A proline that directly followed another proline, at the start of a helix, was the landmark of this site on the bacterial enzyme 2-amino-4-hydroxy-6-hydroxymethyldihydropteridine pyrophosphokinase.

The target sequence was: MCRVFIGLGGNLGEPLARFLEVRQAFADHPQITVVASSPLYRTAPVGGPAGQPDYLNAVLELATRLPPLELLEYCLELERRGGRRREVRWGARTIDIDLLLVDNLICSTSRLTLPHPHLHERSFVLQPLADLAADLIHPRSGRMVSEILTSLPRAAGDIQLQGAW

The starting design, an 83-residue minibinder, was: EIEIELANGRRVALDDDEFLFWIAWMAAHYEDVPDDADERDLRRDARHMRRNRDVVRRAAARNRRLVRRYLRALRRLEERLRQ

Computed backbone of the complex, before any changes:
């Protein structure tokens, strides 16, 4: 069994409903156990067109024996389910599912990079990750998640705790 | 590119590095089978590894030791499941 962290993000449609469906899908998978869920966080969109809705973000902790590539393929399938719903005509995704960490594995292939390449830059991922595993060591930098989070430039007021889900 | 079959039956094309990584994962993860392992899980895993046995064997020119580890792990699963 490997300890896995999954980032969830979304700002289109009903992102909480999508998060709940995704968490349930992981829980229903015979080879995956959902160990924990972080609180939800709301963040202002960074860059892009004005008027975008705020993002919701959360992190899931899973336990699984699935190879990372097979887990990635399942995450992509779940994203397609969210984006392929009848209310979305252009194939736009209503949820992003990011594979953040698989134990202390370091890997870089054409479709899979672990740890996630932007994890160390994103307070909206690091904050919910820290809620689950603040003392977890980022395998590339050797720094605790909490140390990385506090070292980031001010994201003052951009990340708001929404609560449990 | 090398095509493998996932546990759910879907096929995915892997580049060389991804394929060797996948082989290494399968060999290491199933090399030691706990005594209390669920037999249904072991049967699923053995079937999955068996479906990819021929494609894995074709990697022997690139990494014979890794291919041998994979095949050894599969053989151990099959031995455990024999009645």
């Amino acid at each position: 069994m490997c300890r896995v962290f999954i980032g969830l993000g979304g700002n289109l449609g009903e992102p909480l409903a999508r998060f709940l469906e995704v968490r349930q899908a992981f829980a229903d998978h015979p080879q995956i156990t959902v160990v924990a869920s972080s609180p939800l966080y709301r963040t202002a969109p960074v860059g892009g067109p004005a008027g975008q809705p705020d993002y919701l973000n959360a992190v899931l902790e899973l336990a699984t024996r699935l190879p990372p590539l097979e887990l990635l393929e399942y995450c992509l399938e779940l994203e397609r389910r969210g984006g392929r719903r009848r209310e979305v005509r252009w194939g736009a995704r209503t949820i992003d599912i990011d594979l953040l960490l698989v134990d202390n594995l370091i890997c870089s292939t054409s479709r899979l990079t672990l740890p996630h390449p932007h994890l160390h830059e994103r307070s909206f991922v690091l904050q919910p990750l820290a809620d689950l595993a603040a003392d977890l060591i980022h395998p590339r930098s050797g720094r605790m998640v909490s140390e990385i989070l506090t070292s980031l430039p001010r994201a003052a007021g951009d990340i708001q705790l929404q609560g449990a889900w | 590119e090398i095509e493998i079959e996932l546990a759910n039956g879907r096929r995915v094309a892997l580049d060389d590095d991804e394929f060797l990584f996948w082989i290494a994962w399968m060999a290491a993860h199933y090399e030691d089978v706990p005594d209390d392992a669920d037999e249904r899980d072991l049967r699923r895993d053995a079937r999955h590894m068996r479906r990819n046995r021929d494609v894995v064997r074709r990697a022997a020119a690139r990494n014979r030791r890794l291919v041998r580890r994979y095949l050894r792990a599969l053989r151990r699963l099959e031995e455990r499941l024999r009645q």

All structures and binding effects described here were computed, and none was tested by experiment.

The first candidate combined V12P in the binder's second strand, H29A in its first helix and R44K in its second helix, and it scored below the start. Neither design could be placed reliably on the target, so no contacts explained the difference.

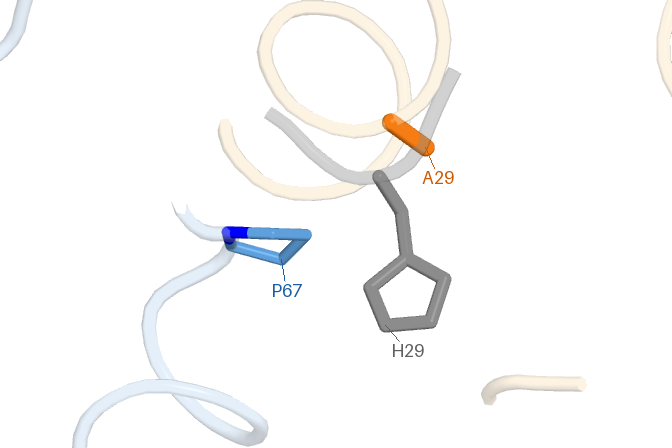
H29A near target P67, with the old binder laid onto the new pose, the old side chain gray, the new one orange and the target residue blue. In every panel, a dashed line is a polar contact in that particular model; the description keeps to bonds found in a majority of the models.

V12P alone was also disfavored by the calculation, and the binding mode remained uncertain. Proline lacks a backbone NH and may have disturbed the strand.

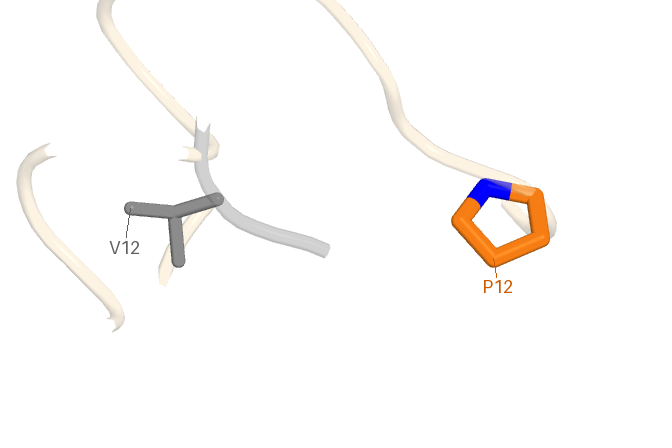
V12P, with the old binder laid onto the new pose.

With A7Q, in a binder loop, predicted binding was stronger, and this candidate became the running best. The binder now had a defined position: Q7 hydrogen-bonded to target Q31, lay against target E70 and made a backbone hydrogen bond with it. The glutamine amide probably supplied a polar anchor that alanine could not.

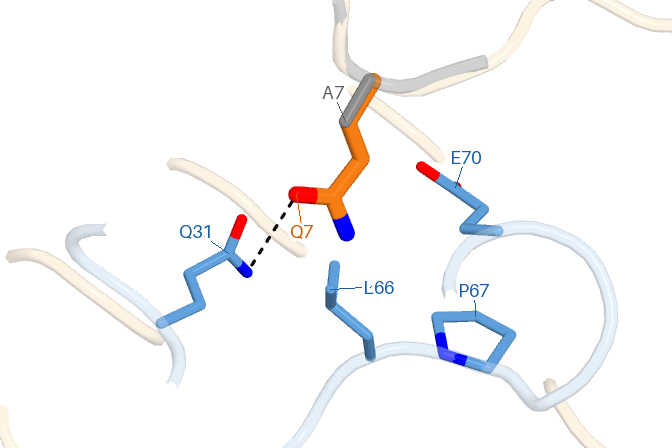
A7Q with target Q31, L66, P67 and E70.

The reversion Q7A, with W25F and H29S in the first helix, scored about level with the running best and was not kept. A7 retained the backbone bond to target E70 but lost target Q31. F25 covered target C2, P67 and P68, as tryptophan had, and added L66 and L105, while binder position 29 stayed peripheral. Gains and losses may have cancelled.

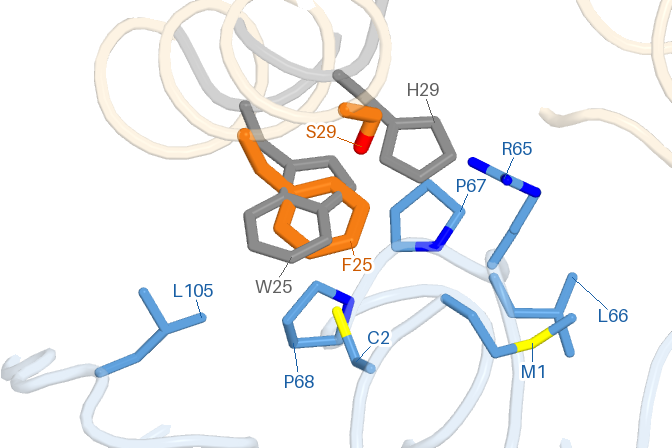
W25F and H29S with target M1, C2, R65, L66, P67, P68 and L105.

Q7K, W25D and the second-helix mutation D41E together made predicted binding far weaker. The original residues had engaged target Q31 and E70, the proline pair, and R65, respectively; the variant had no dependable placement. Putting a carboxylate against nonpolar prolines was a plausible cause, though not an isolated one.

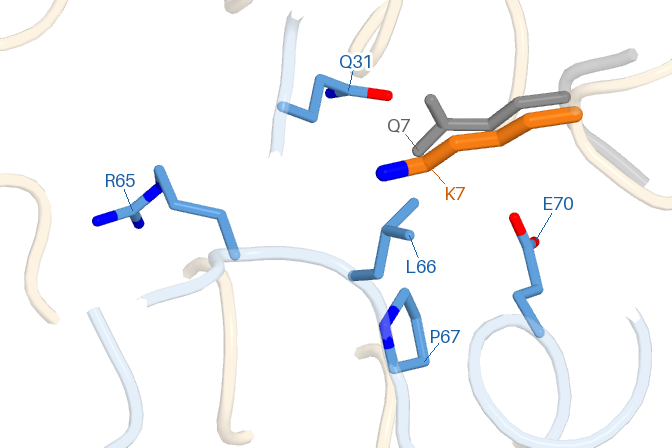
Q7K with target Q31, R65, L66, P67 and E70.

A candidate carrying I4Y and L14Q in the strands, plus H29Y, was much less likely to bind, by the model. Binder L14 had rested on target L69, I4 had grazed it, and H29 had just reached target M1 and R65. Docking became uncertain, perhaps through a lost hydrophobic contact or crowding by the tyrosines.

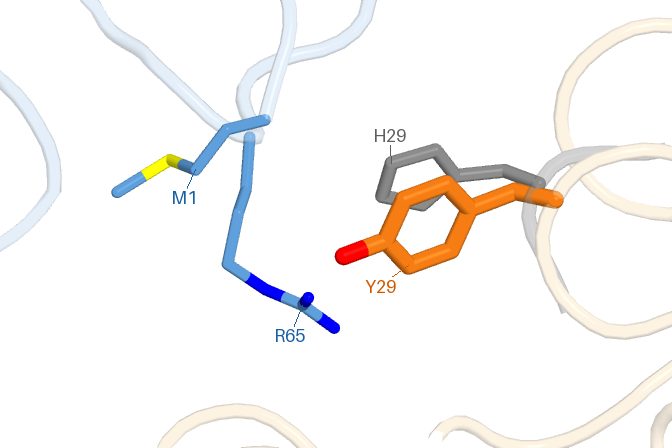
H29Y near target M1 and R65, with the variant laid onto the earlier pose.

For I4Y with D15L in a loop and E18S in the first helix, the predicted effect was strongly negative. Binder D15 and E18 had both hydrogen-bonded to target S110, and E18 had held target R111 through a salt bridge and a bond to its backbone. Removing both carboxylates could explain why no clear complex emerged, although I4Y may have contributed.

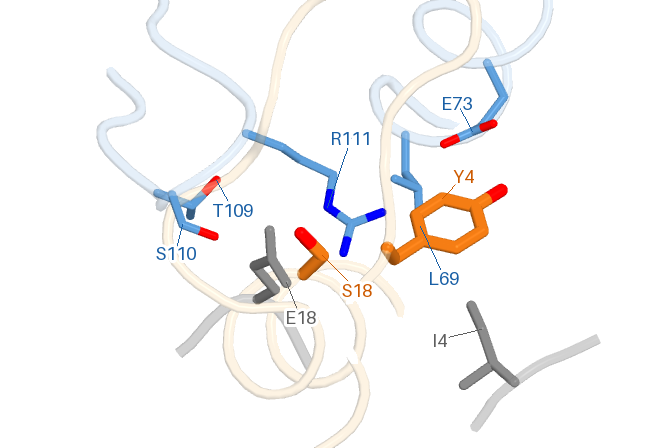
E18S and I4Y laid onto the earlier pose, with target L69, E73, T109, S110 and R111.

V12N scored far below the running best and left the binder without a settled position. Valine had only brushed target E73 and R111, so its contacts explained little. Asparagine suits strands less well, and the cost may have lain in the binder's own fold.

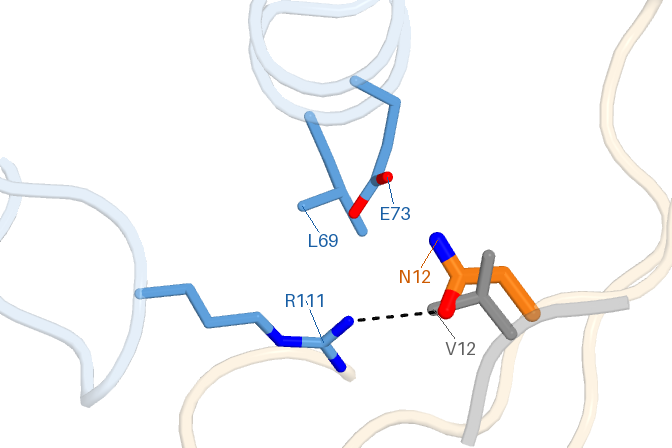
V12N with target L69, E73 and R111.

The calculation heavily disfavored W25I. The indole had lain across target C2, P67 and P68, and with isoleucine the model found no convincing arrangement. Hydrophobicity alone seemed insufficient here; proline rings pack well against a flat aromatic face.

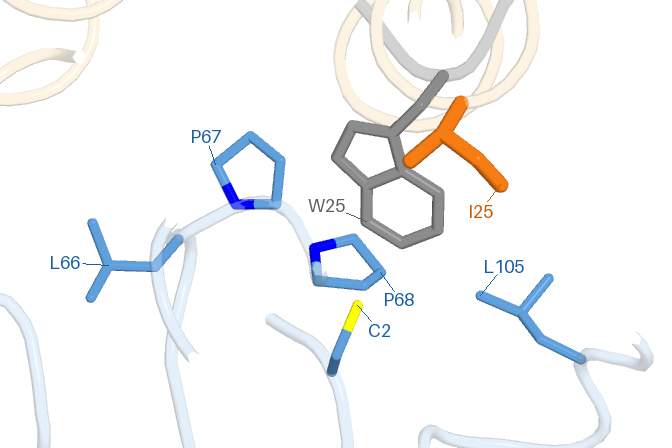
W25I with target C2, L66, P67, P68 and L105.

E1M, at the binder's N-terminus, had a positive predicted effect and was carried forward with A7Q. Neither side chain made lasting contact with the target. Binder F21 shifted from target L105 to P68, but the contacts gave no clear reason for the gain.

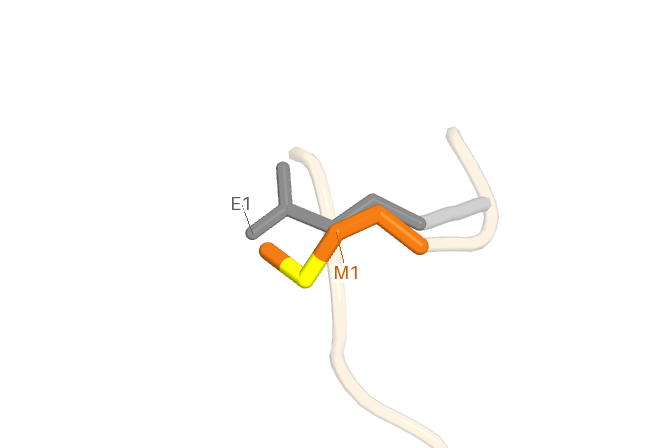
E1M, with no target residue close enough to draw.

E18L left predicted binding essentially unchanged, and glutamate was retained. Leucine gave up the hydrogen bonds and salt bridge at target S110 and R111, and nestled among target L69, T109, R111 and L112. Binder D17 meanwhile bonded to the backbone of target S110. These new contacts apparently compensated for the polar network.

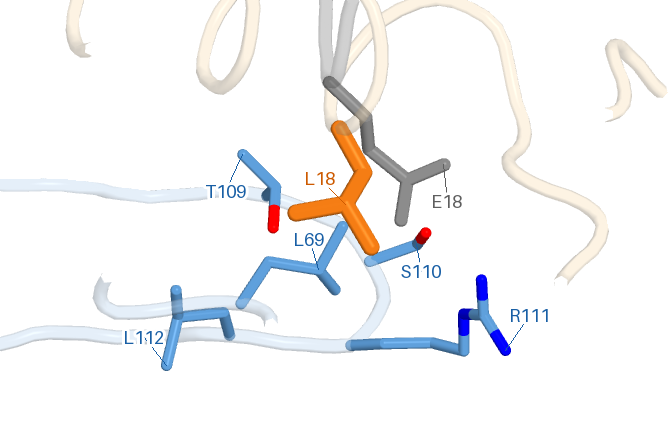
E18L with target L69, T109, S110, R111 and L112.

L6H, in the first strand, scored above the running best and was adopted. Histidine preserved leucine's packing against target L69, E70 and E73 and added a hydrogen bond to E73. Binder N8 also gained a backbone bond to target E70, although some packing elsewhere was lost. A hydrogen-bond donor plausibly suited this acidic helix face.

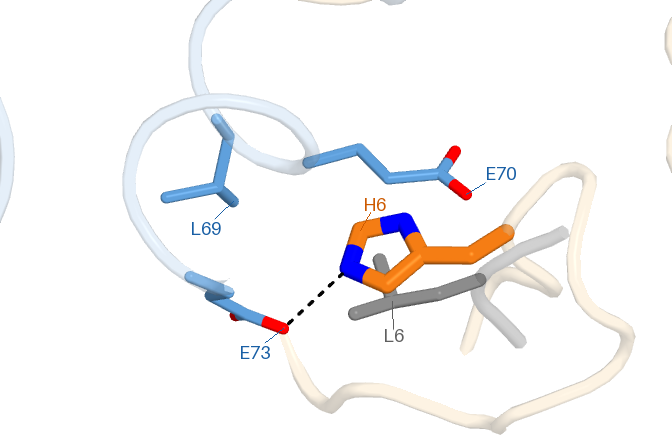
L6H with target L69, E70 and E73.

Predicted binding was much weaker with H6R. Arginine formed a salt bridge with target E73 but no longer packed against target L69, and binder Q7 and N8 both lost their backbone bonds to target E70. The longer side chain may have displaced the loop, at a cost the charge pair could not repay.

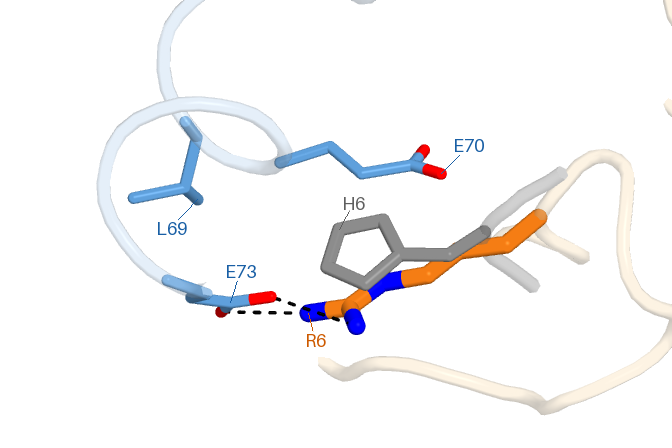
H6R with target L69, E70 and E73.

V12L was strongly disfavored by the calculation. Leucine pressed against target E70 and E73, making more contact than valine had, but binder H6 lost its hold on target L69 and E73 and bonded to E70 instead. The two binder side chains seemed to compete for the same space.

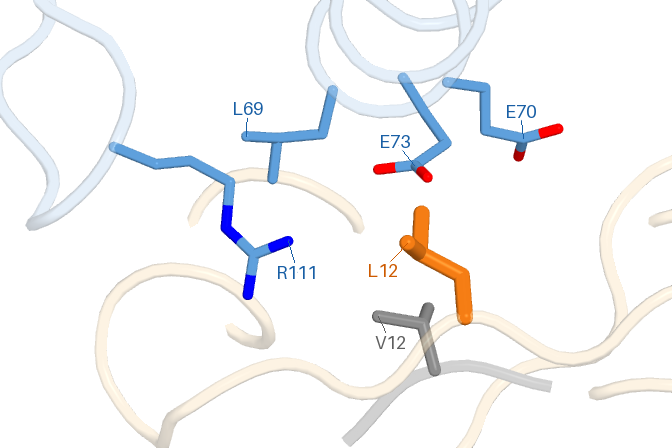
V12L with target L69, E70, E73 and R111.

Combining H6Q, V12L and the loop mutation A37L gave a candidate more likely to bind, by the model, and all three entered the running best. Q6 lay against target E70 alone, leaving target E73 to L12. L37 reached target R65, where alanine had made no consistent contact, and binder Q7 gained packing on target Q31 and L66. Flexible glutamine may have made room for L12, but its contribution could not be separated from that of A37L.

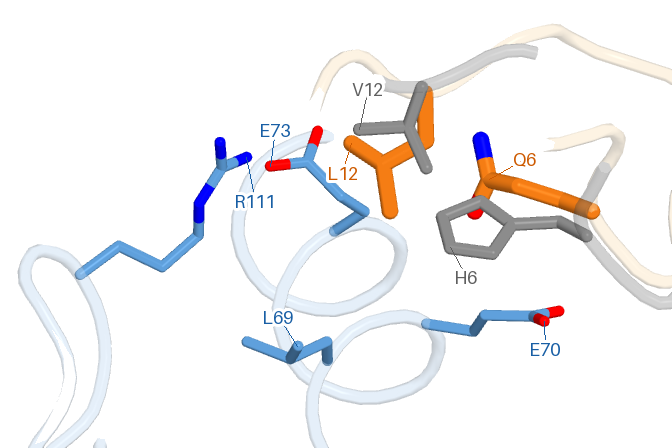
H6Q and V12L with target L69, E70, E73 and R111.

The predicted effect of L37K was negative. Leucine's contact with target R65 disappeared, and lysine found no stable partner on the target. Leucine can lie along the aliphatic stem of arginine, whereas another positive charge was probably repelled.

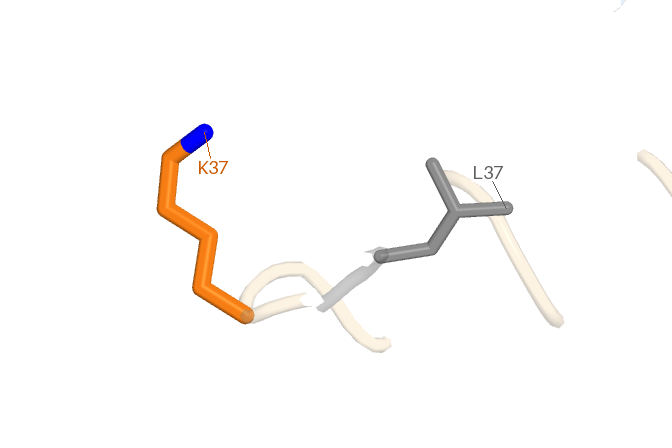
L37K, with the old binder laid onto the new pose.

W25F on its own scored about the same as the running best, so tryptophan stayed. Phenylalanine kept target C2, L66, P67, P68 and L105 but lost V102, and binder F21 slipped off target T109. Set beside the earlier isoleucine result, this suggested that an aromatic ring mattered more than the full size of the indole.

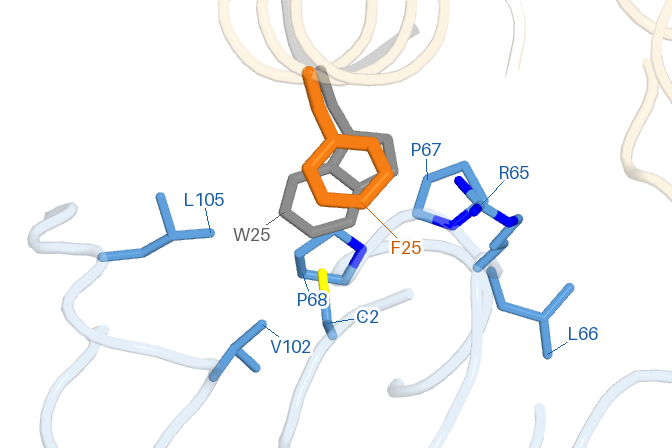
W25F with target C2, R65, L66, P67, P68, V102 and L105.

The best design overall carried E1M, L6Q, A7Q, V12L and A37L. Its predicted binding was far stronger than that of the start, and its interface was modeled with confidence.

Its sequence was: MIEIEQQNGRRLALDDDEFLFWIAWMAAHYEDVPDDLDERDLRRDARHMRRNRDVVRRAAARNRRLVRRYLRALRRLEERLRQ

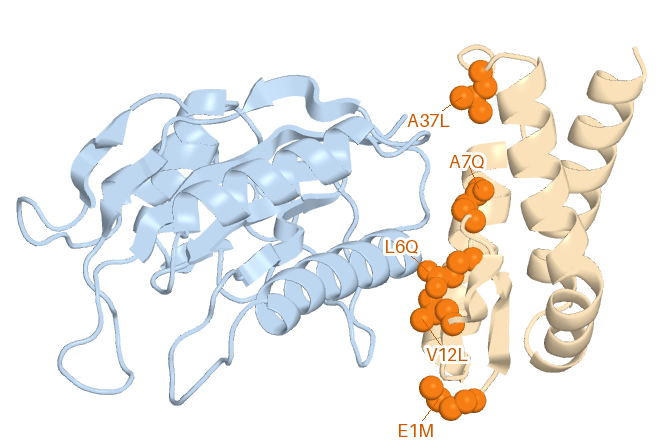
The final complex, with the target pale blue, the binder pale orange and side chains that differ from the start as orange spheres.

Against this target, the predictions favored an aromatic core with a polar rim. Binder position 25 called for tryptophan or phenylalanine over target P67 and P68, with binder F21, W22 and M26 alongside and L14 on target L69. At one edge, glutamine at binder position 7 bonded to target Q31. At the other, binder D15 and E18 engaged the target loop around S110 and R111, although leucine served about equally at position 18. Leucine was preferred to lysine at binder position 37, beside target R65.

Binder positions 6 and 12, facing target E70 and E73, were best treated as a pair: histidine scored well with valine, and glutamine with leucine when L37 was also present. The predictions argued against proline or asparagine at 12, L12 beside H6, isoleucine at 25, and arginine at 6, where a new salt bridge came with the loss of backbone hydrogen bonds.